# Substitutions in a nanobody against phosphocarrier protein HPr

The site on gammaproteobacterial HPr posed a mixed chemical problem: hydrophobic side chains on its helices lay among polar and charged groups. Covering such a surface displaces water, so a binder must fit the oily parts while replacing the hydrogen bonds that the polar parts lose.

Target sequence: MIQRAVTISAPHGLHTRPAALLVKAAQDFPCTITVLSQGRQASAKSLFRLQTLDLRYGTEITLQAEGEQAEQAIDRLSDMLSDLK

Starting nanobody (VHH): EVQLVESGGGVVQPGGSLRLSCAASGFTFSDSEMYWYRQAAGIERELIAAIVGDGLTGYVDSVKGRFTISRDNSENTMYLQMNSLRAEDTGLYYCARAPEYAYSILNLDGWIWGQGTLVTVSS

A model of the two together, with the target as the first chain:
Amino acid sequence: MIQRAVTISAPHGLHTRPAALLVKAAQDFPCTITVLSQGRQASAKSLFRLQTLDLRYGTEITLQAEGEQAEQAIDRLSDMLSDLK
Amino acid sequence: EVQLVESGGGVVQPGGSLRLSCAASGFTFSDSEMYWYRQAAGIERELIAAIVGDGLTGYVDSVKGRFTISRDNSENTMYLQMNSLRAEDTGLYYCARAPEYAYSILNLDGWIWGQGTLVTVSS
């Protein structure tokens, strides 16, 4: 299991378009990928579950991945989160 | 004035199909994030599907594989194709437009809604 802390840097939070892009990328990996925030969690492969986490600008989250390609998934998603606007 | 008008609801037997339409006006539809919600009697509106301007889609698990959301930007219209309908799909179906940069589907302040179209699934 690989974990990495990431801060939401998108000025308007992880709103629907960047959230959908993140979900699409996550769905390309075979591993289980979970986003943890403020005592709640959601699969990174479920757009609407992610949008229940209220991921506003400045929120710190933890990405968890377990299974095949877990490290690659975490690298990919953390890079996306740092670039999303 | 922003307006959303749903149509296509009706009465259908379990296992049947309906296609709902949402005609949009008063905003740049092609860039918009559009949603379908439904509401059964005595229950809060529940999200069922979303589509963003470039065609990315999302569904809740209860409808995934049975419902297909789509859009025709040249007609400013969003659609919901509902197949394999079940009694629990009965309800009032709303199309909705999220405010720009909405990051939450639980806080619906500023969302624009249609009047809804009724879908009844009964034998």
């Amino acid at each position: 299991m690989i974990q990495r802390a990431v801060t939401i840097s998108a000025p308007h939070g992880l709103h629907t378009r960047p959230a959908a892009l993140l979900v699409k990328a996550a769905q390309d990996f075979p591993c289980t990928i979970t986003v943890l925030s403020q005592g709640r969690q959601a699969s990174a492969k479920s757009l609407f579950r992610l949008q229940t986490l209220d991921l506003r600008y400045g929120t710190e989250i933890t990405l968890q991945a377990e299974g095949e390609q877990a490290e690659q998934a975490i690298d990919r998603l953390s890079d996306m989160l740092s670039d999303l606007k | 004035e922003v307006q959303l008008v749903e149509s296509g609801g009706g009465v259908v037997q379990p296992g049947g199909s309906l296609r709902l339409s949402c005609a949009a006006s008063g905003f740049t539809f092609s860039d918009s994030e559009m949603y379908w919600y439904r509401q059964a009697a005595g229950i809060e509106r529940e999200l069922i599907a979303a589509i963003v301007g470039d065609g990315l889609t999302g569904y809740v698990d209860s409808v995934k594989g049975r419902f297909t959301i789509s859009r025709d930007n040249s007609e400013n219209t969003m659609y919901l194709q509902m197949n394999s309908l079940r009694a629990e799909d009965t309800g009032l179906y709303y199309c909705a437009r999220a405010p720009e940069y909405a990051y939450s589907i639980l806080n619906l302040d500023g969302w624009i809604w249609g009047q809804g179209t009724l879908v009844t699934v009964s034998s």

Nothing here was measured; all structures and outcomes were computed predictions. Numbering runs sequentially along each chain, not by an antibody scheme. All substitutions were in the nanobody's binding loops, CDR1 to CDR3, and each mutant was made from and compared with the incumbent, the best design so far.

## Tyr59→Val, Tyr101→Thr, Tyr103→Ile and Leu106→Asn

This mutant replaced three aromatic rings and a leucine across CDR2 and CDR3. The starting design had no reliable pose, so its contacts were unknown. The mutant's predicted affinity trailed the incumbent's. It also lacked a clear pose, and no single substitution could be blamed.

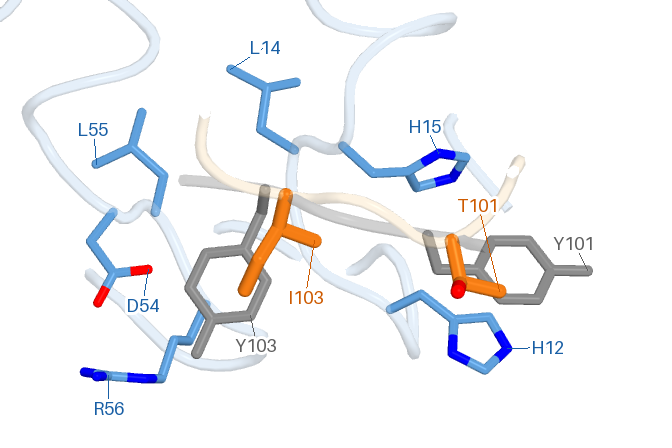
Tyr103→Ile and Tyr101→Thr, with old side chains gray, new ones orange and target residues, including His12, His15 and Asp54, blue. Here and below, any dashes link polar atoms that lie close in one sampled model; some don't hold up in repeat predictions, and the text doesn't count them.

## Glu33→Gln, Asp54→Asn, Ala102→Gly and Ser104→Asn

Two acids in CDR1 and CDR2 became amides, while CDR3 lost a methyl group and gained an amide. Together, these did not appreciably alter predicted binding. The pose stayed uncertain, and the set was not kept.

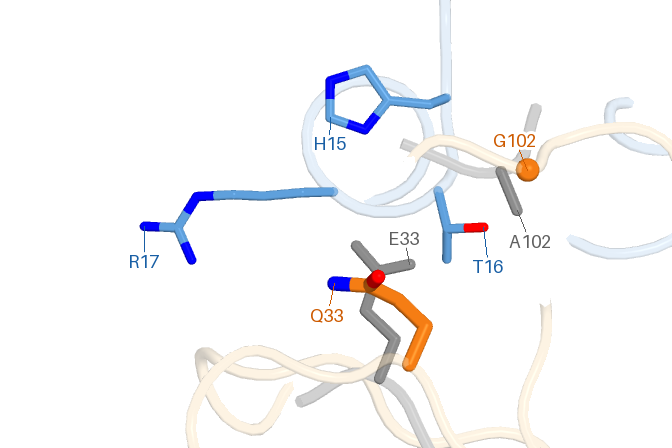
Glu33→Gln and Ala102→Gly, with HPr His15, Thr16 and Arg17.

## Tyr101→Val

A CDR3 ring gave way to a short, branched side chain. Carrying valine, the nanobody was probably a weaker binder than the incumbent, by prediction. Lost aromatic surface may have mattered, but no dependable pose showed how.

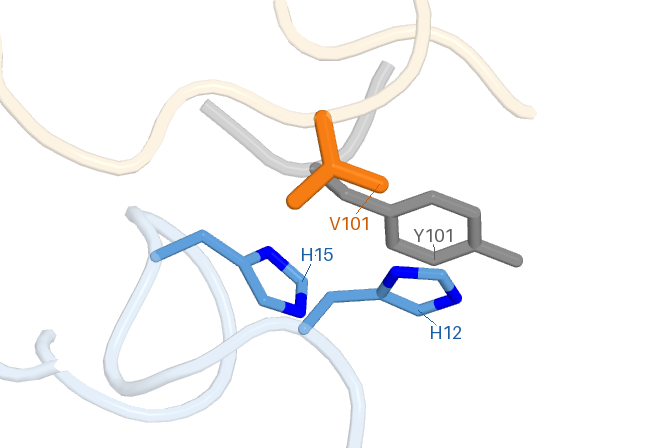
Tyr101→Val, with HPr His12 and His15.

## Leu56→Gln, Tyr101→His, Tyr103→Asp and Ile105→Leu

Three positions in CDR2 and CDR3 became more polar, and a fourth changed its branching. The model suggested that this hindered recognition of HPr. There were no trustworthy contacts to explain why.

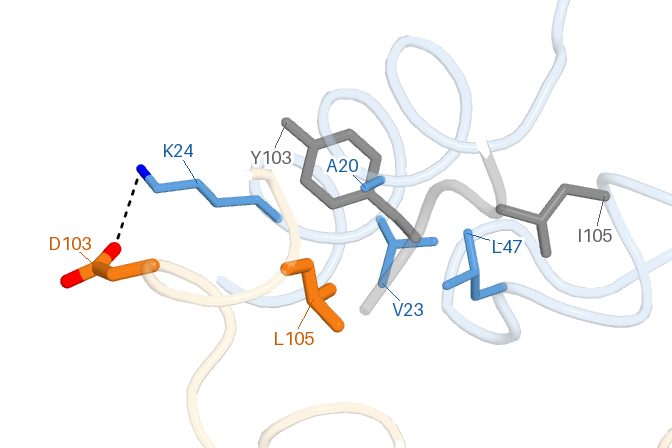
Tyr103→Asp and Ile105→Leu, with the old binder laid onto the new pose beside HPr Ala20, Val23, Lys24 and Leu47.

## Tyr103→Lys

A flexible, positive side chain replaced this CDR3 ring. With lysine in place, predicted binding was weaker than for the incumbent. The pose remained unresolved, leaving either the missing ring or the added charge as a possible cause.

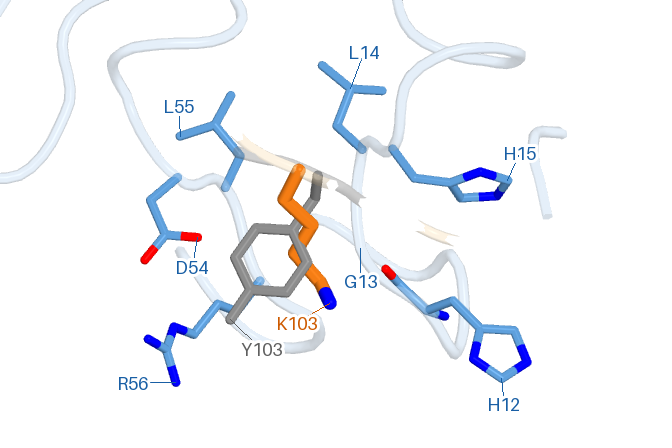
Tyr103→Lys, with HPr His15, Asp54 and Arg56.

## Glu33→His, Ala102→Gly, Tyr103→Phe and Ser104→Arg

This mutant removed a CDR1 acid, trimmed two CDR3 side chains and added a positive charge. The computed verdict was destabilizing for binding. Without a settled pose, the cause remained open.

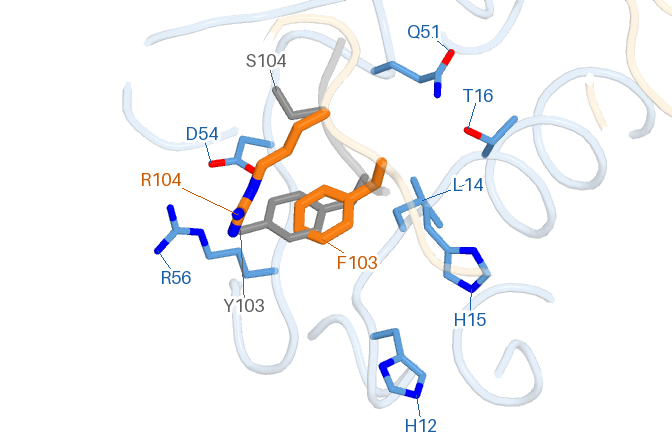
Tyr103→Phe and Ser104→Arg, with HPr His15, Gln51, Asp54 and Arg56.

## Leu56→Val

A hydrophobic CDR2 side chain was shortened by one carbon. The predicted affinity roughly equalled the incumbent's. No reliable pose emerged, and the starting design stayed in place.

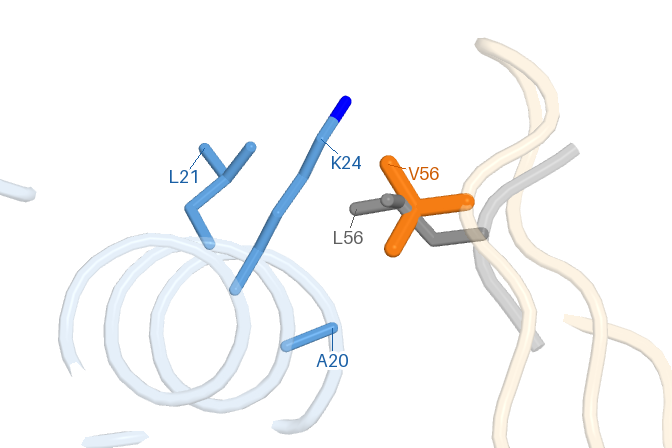
Leu56→Val, with HPr Ala20, Leu21 and Lys24.

## Gly58→Phe

A CDR2 position without a side chain received an aromatic ring. In this binder, the substitution greatly boosted predicted binding. A well-defined pose appeared, with the ring lying against HPr Ala20, Val23, Lys24, Leu47 and Phe48.

These helical residues, including the hydrocarbon stem of the lysine, offered a hydrophobic patch. Phenylalanine probably anchored the loop by burying surface that glycine could not cover. This mutant became the incumbent.

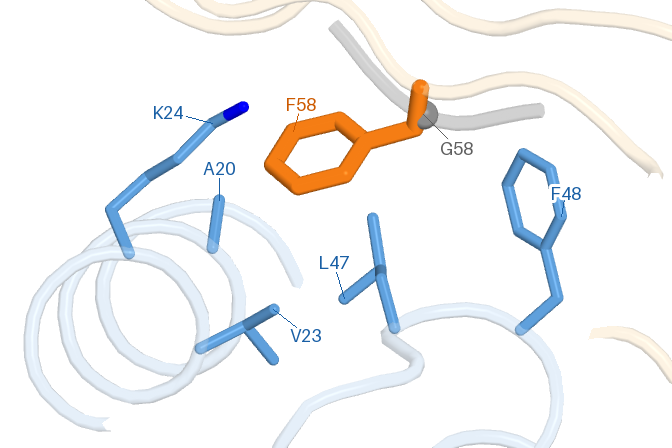
Gly58→Phe, with HPr Ala20, Val23, Lys24, Leu47 and Phe48.

## Asp31→Gln

In CDR1, Asp31 hydrogen-bonded through its backbone to HPr Arg17. Carrying glutamine, the nanobody was predicted to bind much like the incumbent. The new residue only grazed that arginine, suggesting that the original interaction contributed little. It was not kept.

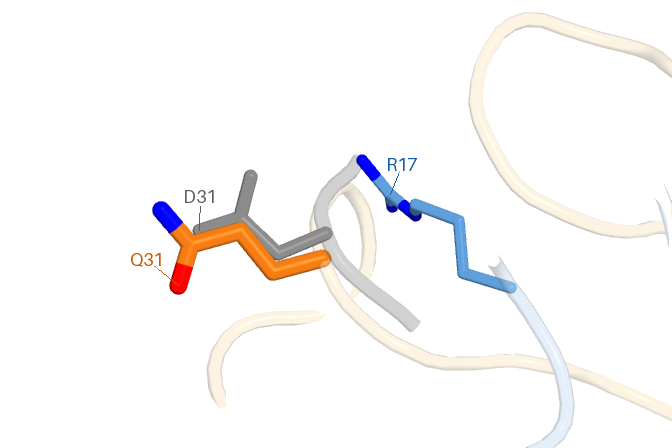
Asp31→Gln, with HPr Arg17.

## Asp31→Gln, Tyr35→Leu, Ser104→Thr and Ile105→Asn

Besides Asp31's bond to HPr Arg17, CDR1 offered Tyr35, which brushed HPr Thr16, Phe48 and Gln51. In CDR3, Ser104 skimmed HPr Gln51, while Ile105 bonded to it backbone to backbone and rested against HPr Phe48, Gln51 and Thr52.

The model suggested that the substitutions severely hindered recognition, and the defined pose vanished. Since Asp31→Gln alone was neutral, the others were likelier causes, perhaps through lost packing at binder position 105.

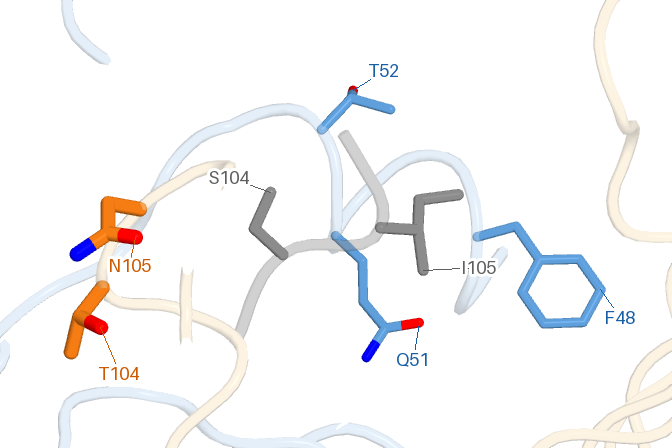
Ile105→Asn and Ser104→Thr, laid onto the earlier design's pose beside HPr Phe48, Gln51 and Thr52.

## Ser104→His

The binder's Ser104 made only glancing contact with HPr Gln51. With histidine in place, predicted binding was about the same. Histidine bonded to the backbone of HPr Thr52 and lay against HPr Thr52 and Asp54, but the binder's Ile105 lost its packing with HPr Phe48 and Thr52. Gains and losses may have cancelled, and serine stayed.

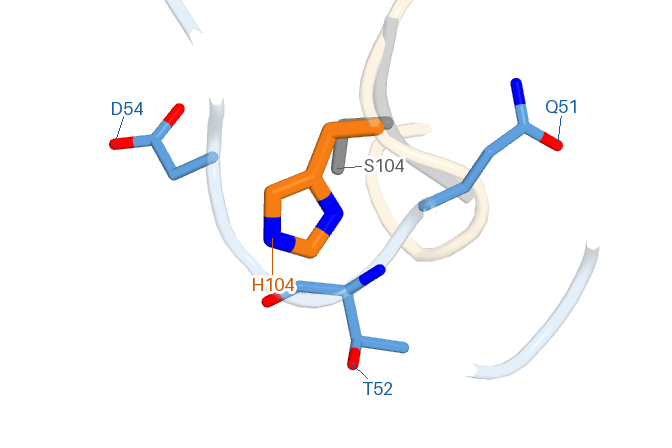
Ser104→His, with HPr Gln51, Thr52 and Asp54.

## Asp109→Arg

This substitution reversed the charge of a CDR3 residue with no persistent target contact. The computed verdict was neutral for binding. Arginine found no lasting partner either, which probably explained the indifference, and it was not kept.

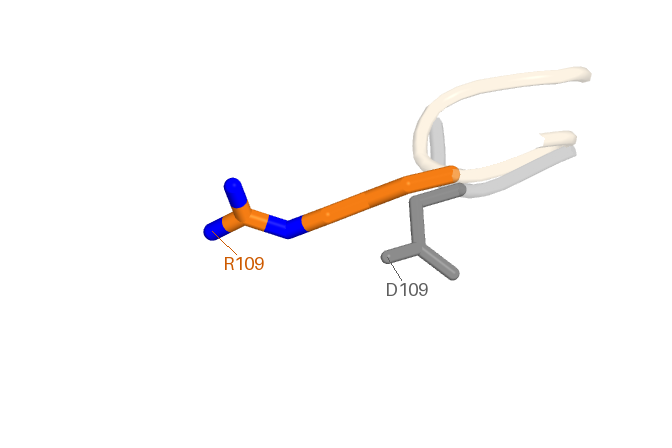
Asp109→Arg, with no target residue close enough to draw.

## Tyr103→Glu

The binder's Tyr103 lay against HPr loop residues His15, Asp54 and Arg56. The predicted affinity with glutamate fell far below the incumbent's. Glutamate touched HPr Gly13, His15 and Arg56 but brought its negative charge near HPr Asp54. In CDR2, Val52 also lost packing with HPr Thr16, and Leu56 with HPr Ala20.

Repulsion probably contributed. However, positive lysine had also fared worse in the starting design, suggesting that the ring itself mattered.

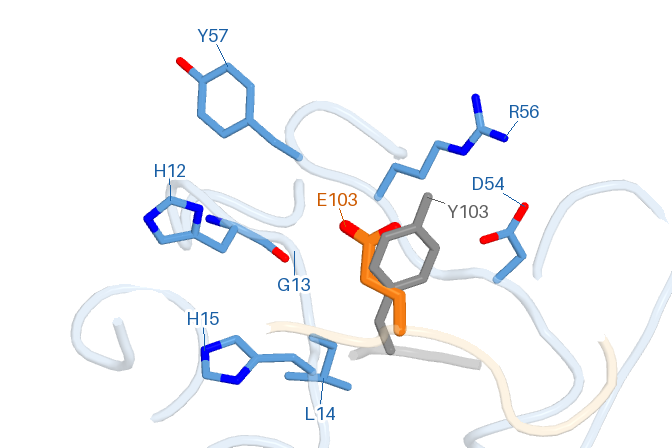
Tyr103→Glu, with HPr Gly13, His15, Asp54 and Arg56.

## Val52→Ser, Gly53→Lys, Phe58→Gly and Ala102→Ser

In CDR2, Val52 sat against HPr Thr16, Arg17 and Ala20, Gly53 grazed that arginine, and Phe58 covered the hydrophobic patch. In CDR3, Ala102 bonded through its backbone to HPr Thr16.

These substitutions sharply reduced predicted binding and left no credible pose. Losing the phenylalanine was a likely cause, given its earlier effect, although the other changes could have contributed.

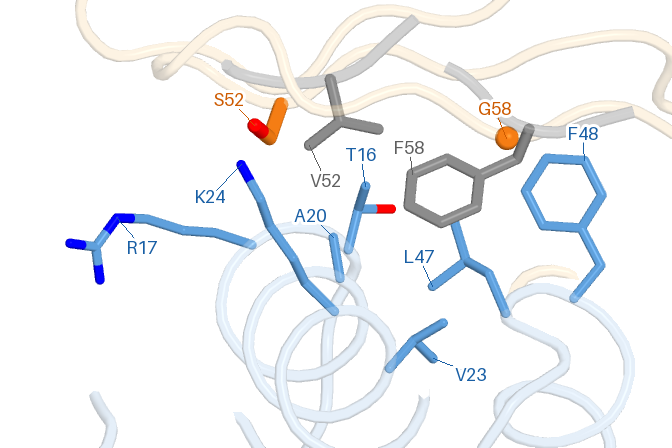
Phe58→Gly and Val52→Ser, with HPr Thr16, Arg17, Ala20, Leu47 and Phe48.

## Thr57→Gln, Ala98→Glu, Ala102→Gln and Ser104→Thr

The backbones of binder residues Thr57 and Ala102 bonded to HPr Lys24 and Thr16, respectively. In CDR3, Ala98 had no stable target contact, and Ser104 just reached HPr Gln51. Carrying all four substitutions, the nanobody was expected to be a stronger binder, and it became the incumbent.

Both glutamines preserved the backbone bonds. The new Glu98 packed against and hydrogen-bonded to HPr Thr16, while the new Thr104 bonded to the backbone of HPr Gln51. These added polar contacts plausibly helped, though no substitution was introduced alone.

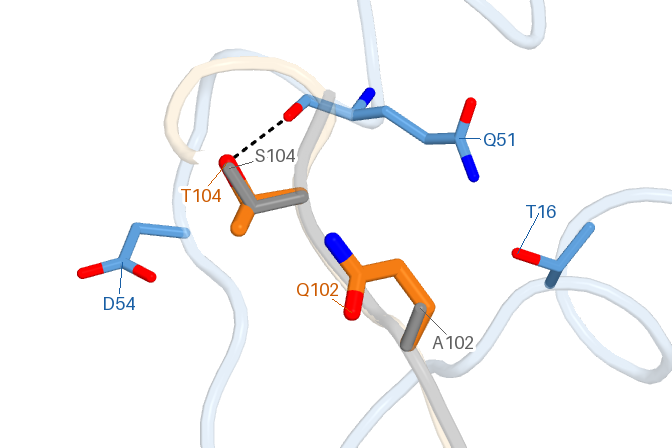
Ala102→Gln and Ser104→Thr, with HPr Thr16, Gln51 and Asp54.

## Ala50→Ser

In CDR2, Ala50 nestled against HPr Phe48. The model suggested that serine hindered recognition. Serine kept that contact, but its hydroxyl was probably costly to bury beside a nonpolar ring. Elsewhere, the binder's Tyr103 traded contact with HPr Asp54 for Leu55, and its Ile105 lost packing with HPr Thr52.

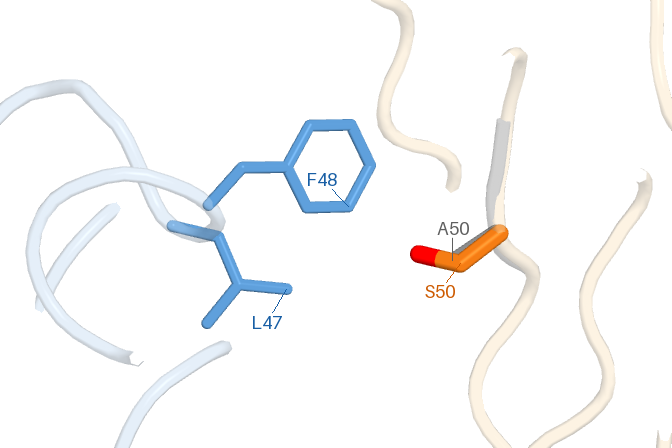
Ala50→Ser, with HPr Leu47 and Phe48.

## Glu98→Tyr

The binder's Glu98 engaged HPr Thr16 through packing and a hydrogen bond. With tyrosine in place, predicted binding was far weaker than for the incumbent. The ring made no sustained target contact, and a new bond from the binder's Tyr35 to HPr Thr16 apparently failed to compensate. A flexible carboxylate probably suited the threonine's hydroxyl better than a bulky ring did.

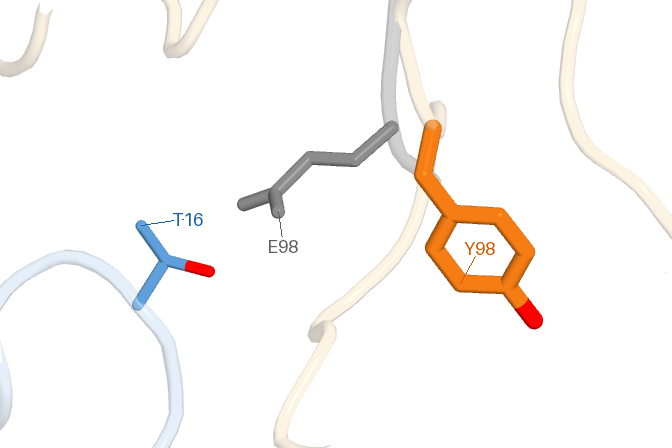
Glu98→Tyr, with HPr Thr16.

## Thr104→Asn

In CDR3, Thr104 bonded to the backbone of HPr Gln51. The computed verdict on asparagine was stabilizing for binding, making this mutant the incumbent.

Asparagine bonded to HPr Asp54 instead. The binder's Gln102 gained a bond to HPr Thr16, although its Ile105 lost packing with HPr Phe48 and Thr52. Histidine had incurred the same losses without bonding to the aspartate, so the new bonds may have tipped the balance. Context probably mattered too, since asparagine here had been part of a neutral set in the starting design.

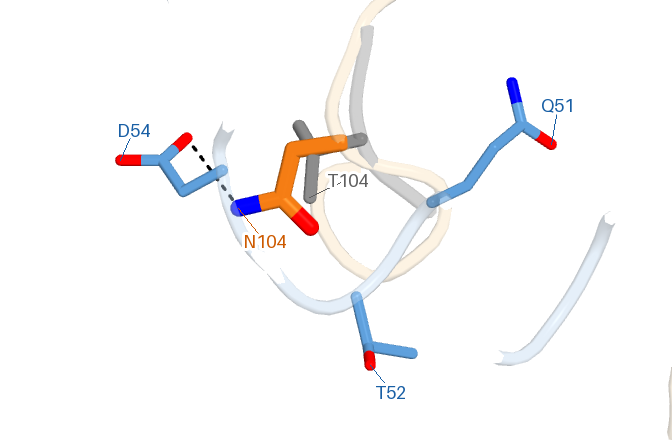
Thr104→Asn, with HPr Gln51, Thr52 and Asp54.

## Ala50→Val, Tyr101→Met, Asn104→Leu and Leu106→Ala

In the binder, Ala50 touched HPr Phe48, Tyr101 lay against HPr His12 and His15, Asn104 bonded to HPr Asp54, and Leu106 met HPr Thr52. The mutant's predicted affinity trailed the incumbent's by a wide margin. Its pose was uncertain, so crowding, lost packing and the missing hydrogen bond all remained possible causes.

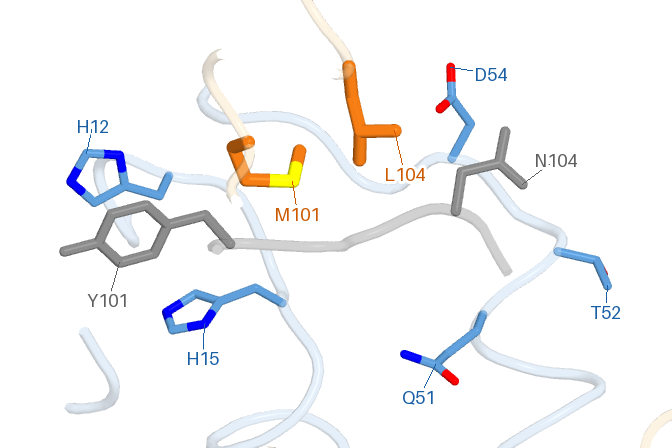
Tyr101→Met and Asn104→Leu, laid onto the earlier design's pose beside HPr His12, His15 and Asp54.

## What HPr asked of a binder

The best design carried Thr57→Gln, Gly58→Phe, Ala98→Glu, Ala102→Gln and Ser104→Asn. It ranked far above the start, with a confidently predicted interface.

Final sequence: EVQLVESGGGVVQPGGSLRLSCAASGFTFSDSEMYWYRQAAGIERELIAAIVGDGLQFYVDSVKGRFTISRDNSENTMYLQMNSLRAEDTGLYYCAREPEYQYNILNLDGWIWGQGTLVTVSS

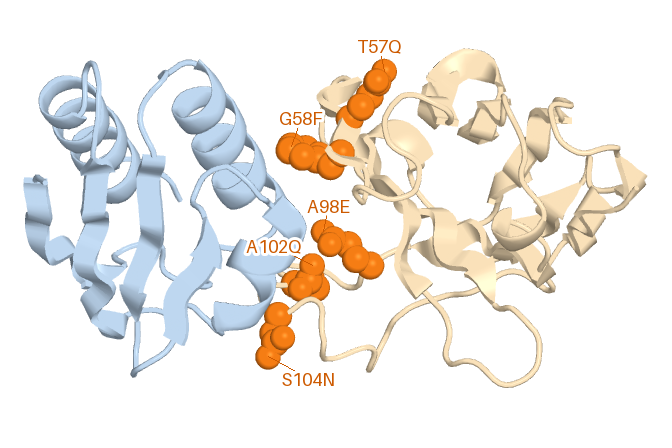
The whole final complex, with HPr pale blue, the nanobody pale orange and side chains that differ from the start as orange spheres.

Above all, the predictions favored phenylalanine at binder position 58, covering HPr's hydrophobic helical patch. Nonpolar binder residues supported it: Ala50 and framework Leu47 and Val60 met HPr Phe48, while Val52 and Leu56 met HPr Ala20.

For the polar surface, they favored matched partners. The binder's Glu98 and Gln102 bonded to HPr Thr16, its Asn104 bonded to HPr Asp54, and its Glu33 formed a salt bridge with HPr Arg17. The backbones of binder residues Gln57 and Ile105 held HPr Lys24 and Gln51, respectively. Tyrosines were preferred at binder positions 101 and 103, against the target's loops.

The predictions disfavored glycine at binder position 58, a hydroxyl at 50, a bulky ring at 98, valine at 101 and either charge at 103. The single substitutions tried at 31, 56 and 109 made little difference.